# Side-chain replacements in a minibinder against MetN 2

The target is methionine import ATP-binding protein MetN 2 from Enterobacteriaceae, possibly a single domain of it.

Target sequence: MLKILFIGDSAEQPVLSEVAIKFGVAVNILHGKIEYIGERALGILVVQLTAPHNPTAVAAAVEHIRQRTAQVEVIRG

Starting binder sequence: SRKEWEEWFLRELEKSIRRIFREAMASKSPKKIQRYLNELKNLVDFIKNDPKYSRQASVARRAIEEIERR

Backbone model:
């Protein structure tokens, strides 16, 4: 499980769809909240990434998210 | 409830600010440090006028000052 902090223009950063496409991982949004002021977003999402036959793909996807967002924290494995 | 999610959001936001601070202070890469600073400054700009986030703004401003002081 991951906690992901988003700051800024969320419309230009389709990070979760990118990792699903690029790494072949399933993304399930478990909960979170997004606040908007005008076009700018501040959000925290808790997501589950799964690839039952490719655990290396999950690790690579996490690193990709870490490179593209303000913060990623692994909560449970 | 809405109150529980708001409290959760405030707690998690403060945790994220403190994590960014720790990573910036531990980093030897000027490029990564500047990225962390920009993220904190962007957050402060986003929340600075909302009293709901006054604690988070204060924590983030102090973090920026400490990172810049090194």
């Amino acid at each position: 499980m991951l906690k992901i902090l988003f700051i800024g223009d969320s419309a230009e950063q389709p990070v979760l769809s990118e990792v699903a496409i690029k790494f072949g991982v399933a993304v399930n949004i478990l909960h979170g909240k997004i606040e908007y002021i005008g076009e700018r977003a501040l959000g925290i999402l808790v997501v589950q990434l799964t690839a039952p036959h490719n655990p290396t793909a999950v690790a690579a996807a996490v690193e990709h998210i870490r490179q593209r967002t303000a913060q990623v924290e692994v909560i449970r494995g | 409830s809405r109150k529980e999610w708001e409290e959760w959001f405030l707690r998690e936001l403060e945790k994220s600010i403190r994590r960014i601070f720790r990573e910036a202070m531990a980093s030897k890469s000027p490029k990564k440090i500047q990225r962390y600073l920009n993220e904190l400054k962007n957050l402060v700009d986003f929340i600075k006028n909302d009293p709901k986030y006054s604690r988070q703004a204060s924590v983030a401003r102090r973090a920026i000052e400490e990172i810049e002081r090194r």

Every complex described here is a computed model, and every binding outcome is a prediction drawn from it, not a measurement.

## 1. E23Q

The replacement E23Q, in the binder's first helix, is predicted to be harmless but brings no gain. The amide removes a negative charge while keeping the side chain's size and polarity. Neither version docks convincingly, so no contacts can be compared, and the starting design remains the parent sequence.

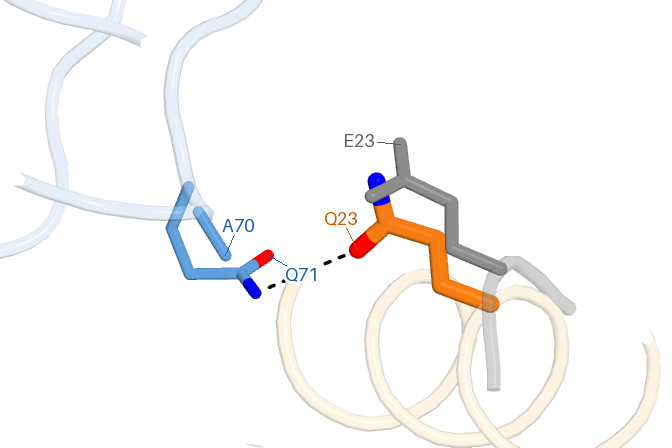
E23Q near target A70 and Q71, with the old side chain in gray, the new one in orange and target residues in blue. These views use one predicted model apiece and draw its polar contacts as dashes; the description keeps to bonds found in a majority of the models.

## 2. F46S

In the second helix, F46S is predicted to be tolerated, leaving the design about level with its parent. The small serine only grazes target I7, I37 and R40, while the phenylalanine has no reliable placement for comparison. Serine is not adopted.

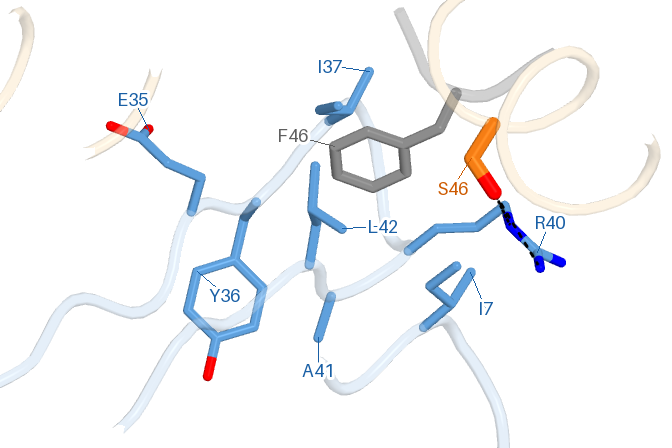
F46S with the surrounding target residues, including I7, I37, R40 and L42.

## 3. E12R

Reversing a charge in the first helix with E12R is predicted to be harmful. Neither complex is well enough defined for contacts to explain the loss, although a preference for an acidic side chain is one possibility. The parent keeps E12.

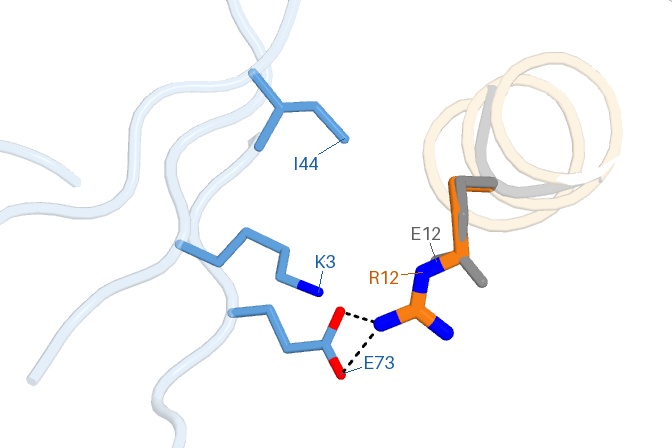
E12R near target K3, I44 and E73, with the old binder superimposed on the new pose.

## 4. F46D

The F46D variant is expected to be a weaker binder and is set aside. Its position on the target is as uncertain as the parent's. Since serine is tolerated at this second-helix site, the cost may come from aspartate's charge more than from losing the ring.

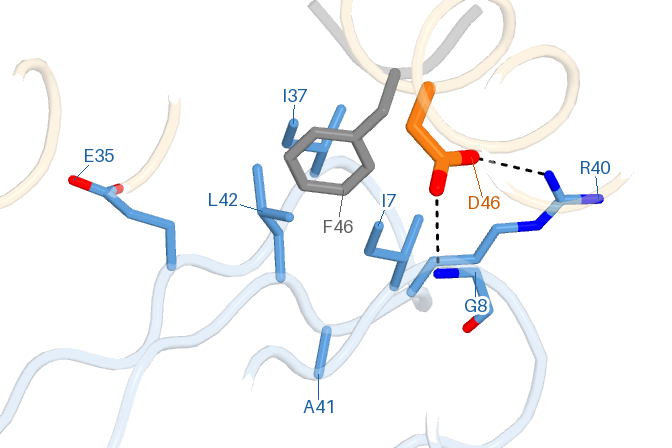
F46D beside target residues including E35, I37, R40 and L42.

## 5. E12D

E12D gives a predicted loss, again with no dependable docking before or after. Aspartate preserves the charge but is one methylene shorter and less suited to a helix, so reach or helix stability may also matter. Glutamate stays.

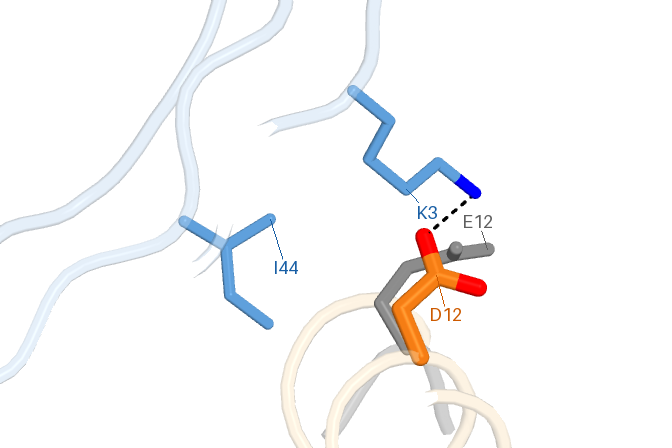
E12D with target K3 and I44.

## 6. S16T

With S16T in the first helix, the modelled interface neither improves nor deteriorates. Threonine keeps the hydroxyl and adds a methyl group, but the binder's placement remains unresolved. The parent sequence retains serine.

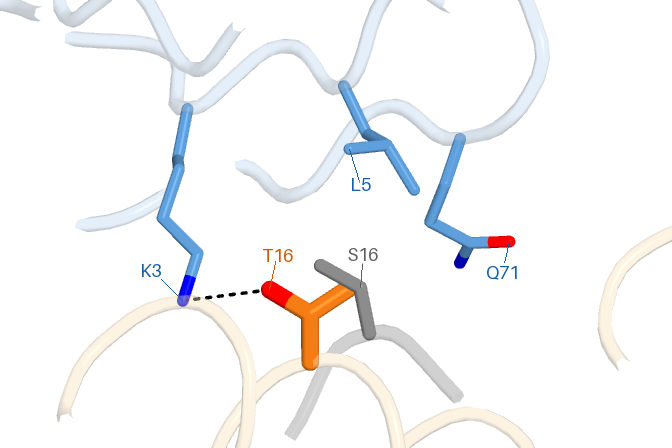
S16T near target K3, L5 and Q71.

## 7. L43V

L43V, in the second helix, is predicted to be harmless. The side chain becomes shorter while staying hydrophobic, and neither model offers trustworthy contacts. With no advantage to valine, leucine is kept.

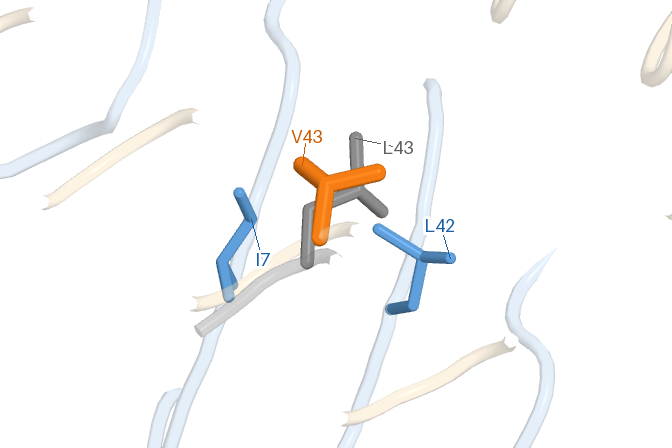
L43V beside target I7 and L42.

## 8. E23L

E23L is predicted to be helpful and enters the parent sequence. The binder now takes a defined position, yet its L23 makes no consistent contact with the target, so direct contacts do not explain the gain. Glutamine made no difference here, which argues against charge removal alone. Leucine's hydrophobicity may instead help to organize the binder's helices.

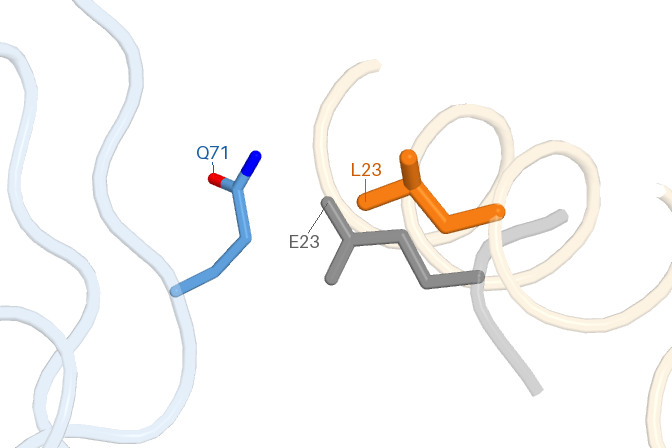
E23L with target Q71.

## 9. W8V

W8V, in the first helix, is predicted to be severely damaging. In the parent, the tryptophan lies against target H31, G32, I44 and V46; with valine, the binder no longer docks reliably. A broad indole ring can cover this patch of strand surface, including the space over the glycine, as a short branched side chain probably cannot. W8 is retained.

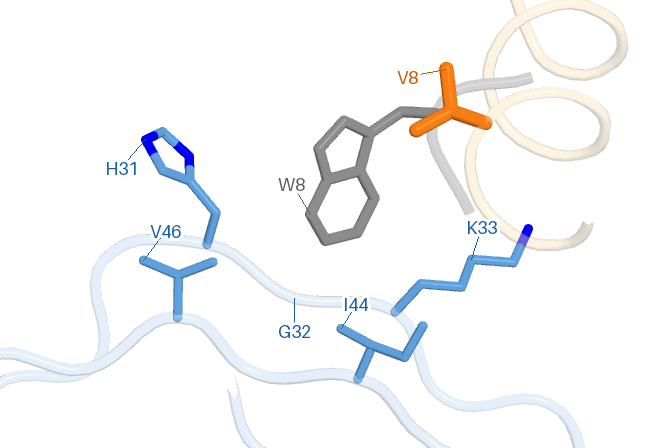
W8V against target H31, G32, K33, I44 and V46.

## 10. Y36D

The second-helix replacement Y36D is predicted to be tolerated, with no clear gain. The tyrosine has no persistent partner on the target, whereas aspartate forms a hydrogen bond to target Q71, and binder R19 gains a salt bridge with target E73. Such polar pairs may do little more than repay the cost of displacing water. The replacement is not carried forward.

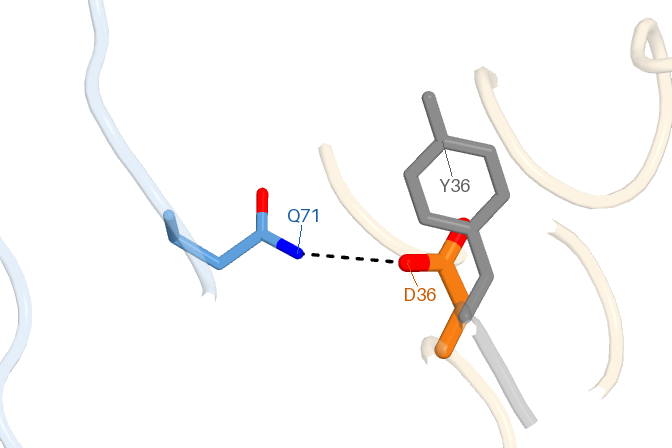
Y36D beside target Q71.

## 11. F46V

F46V brings a large predicted gain and joins E23L in the parent sequence. Phenylalanine rests on target I37, R40, A41 and L42, while valine keeps only I37 and R40. Elsewhere, binder E12 gains a hydrogen bond to target K3 involving the backbone, and binder Y53 settles against target I37, although binder W8 loses contact with target V46.

A compact hydrophobic group plausibly lets the rest of the binder seat better. Serine and aspartate, tried in an earlier parent, gave no benefit, suggesting that small size alone is insufficient.

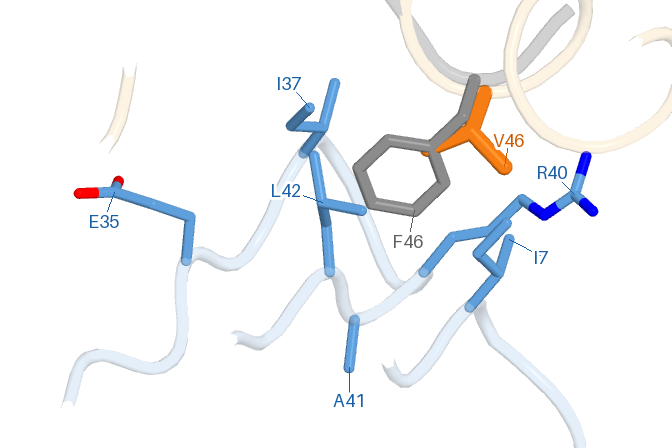
F46V among target residues including I37, R40, A41 and L42.

## 12. W5Y, S16D and D50F

This step combines W5Y and S16D in the first helix with D50F in a loop, and the modelled interface deteriorates. Binder Y5 only brushes target H31, against which the tryptophan packed. Binder D16 trades serine's hydrogen bond to target K3 for a salt bridge and touches target L5, but also sits near the like charge of target E73. Binder F50 makes fuller contact with target I37 than the aspartate did.

Binder E6 gains a salt bridge with target K33. However, binder F9 and Y53 lose their packing on target E35 and I37 respectively, and the backbone hydrogen bond between binder E12 and target K3 disappears. Repulsion and disturbed seating may outweigh the additions, but no single replacement can be blamed. None is kept.

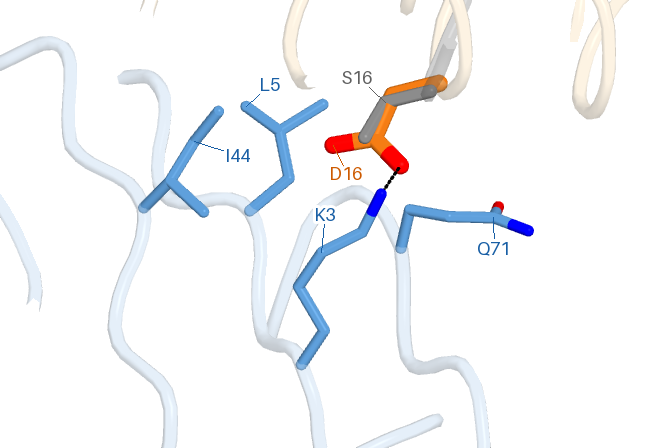
S16D with target K3, L5, I44 and Q71.

## 13. E39T

E39T, in the second helix, is predicted to be advantageous and is carried forward. Both side chains lie against target A70, and binder N42 loses a hydrogen bond to target R40, so the contacts offer no clear explanation. A small, uncharged threonine may be easier to bury beside alanine than a carboxylate.

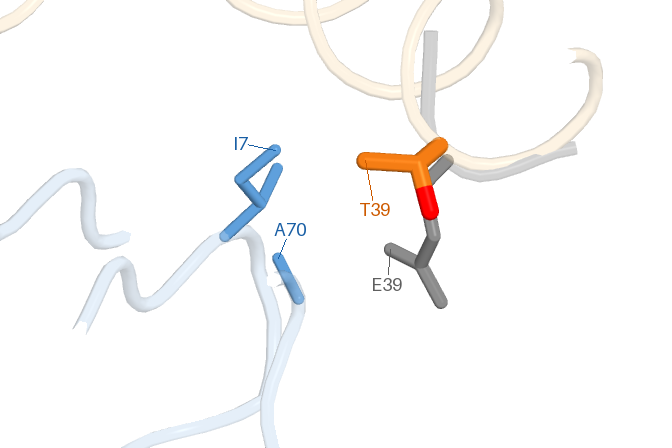
E39T near target I7 and A70.

## 14. R19N

R19N, in the first helix, is predicted to be harmless. Arginine packs against target E73 and forms a salt bridge with it, while the shorter asparagine hardly reaches target Q71 and E73. The ion pair therefore seems to contribute little overall. With nothing gained, the parent keeps arginine at this step.

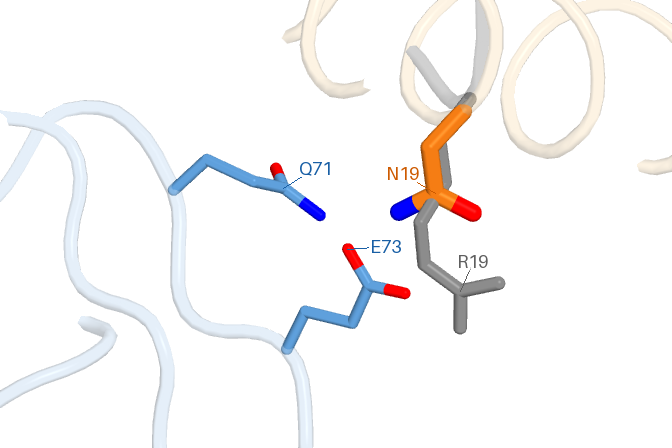
R19N beside target Q71 and E73.

## 15. W8Q

The W8Q variant is expected to be a much weaker binder and is discarded. Tryptophan covers target H31, G32 and I44, whereas glutamine finds no lasting contact. Target K3 also loses its packing and backbone hydrogen bond with binder E12, along with its hydrogen bond to binder S16. New packing of binder I47 on target I37 does not compensate. Together with W8V, this suggests that the large ring anchors the first helix.

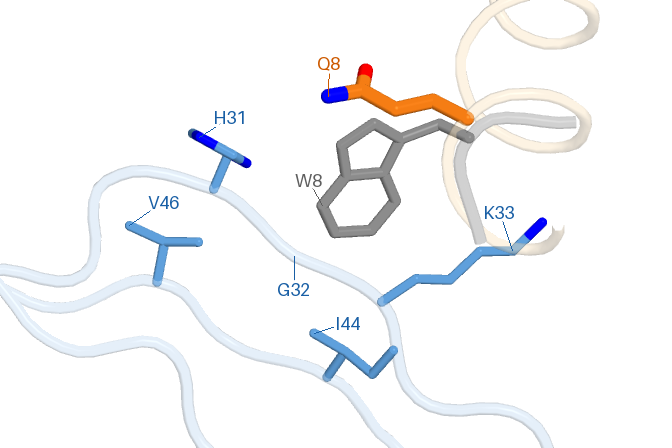
W8Q against target H31, G32, K33, I44 and V46.

## 16. W5E, R19N and D50A

Together, W5E and R19N in the first helix and D50A in the loop are predicted to be helpful, and all are adopted. Binder position 5 gives up packing on target H31 for a glancing contact with target K33. Position 19 again exchanges its salt bridge with target E73 for marginal contacts, and A50, like the aspartate before it, only skims target I37.

These sparser contacts do not account for the gain. R19N alone made no difference, so the benefit presumably involves the other replacements or the combination, perhaps through loose attraction between binder E5 and target K33.

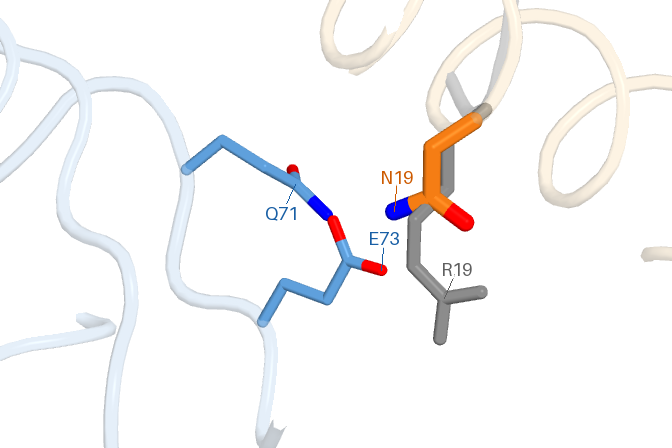
R19N in the combined variant, with target Q71 and E73.

## The resulting design

The best design of the series carries W5E, R19N, E23L, E39T, F46V and D50A. It is expected to be a far stronger binder than the starting design, and its interface is modelled with confidence.

Final sequence: SRKEEEEWFLRELEKSIRNIFRLAMASKSPKKIQRYLNTLKNLVDVIKNAPKYSRQASVARRAIEEIERR

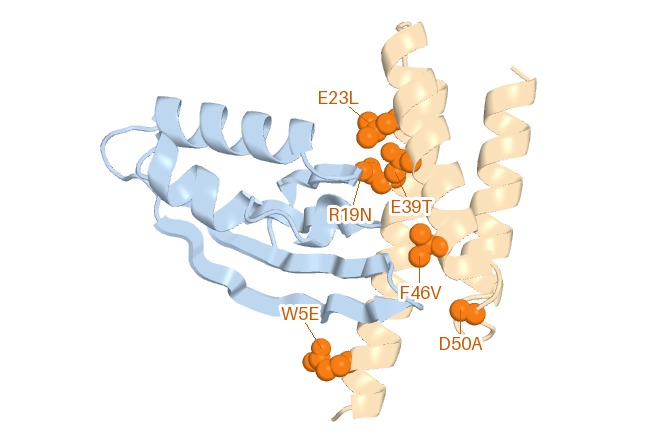
The whole final complex, with the target in pale blue, the binder in pale orange and side chains that differ from the start as orange spheres.

## What the target asks of a binder

The predictions favor hydrophobic coverage of the target's strands. The clearest preferences are tryptophan at binder position 8, over target H31, G32 and I44, and a compact nonpolar valine at position 46, against target I37 and R40. Binder F9, L13, L43 and Y53 extend this surface around target L42, although only L43 among them is varied here.

Among polar contacts, the models favor glutamate at binder position 12, which forms a salt bridge with target K3, supported by the hydroxyl of binder S16. In the final model, binder D45 and K52 also pair with target R40 and E35, and binder R35 hydrogen-bonds to the backbone of target R66 and T69, though their contributions are untested. Threonine is preferred to glutamate at binder position 39, beside target A70, and leucine is favored at position 23 despite lacking a steady partner.

The predictions argue against shrinking binder W8, shortening E12 or reversing its charge, and placing aspartate at position 46. They give little reward for extra polar links to target Q71 and E73, and favor preserving the central packing and the contacts with target K3.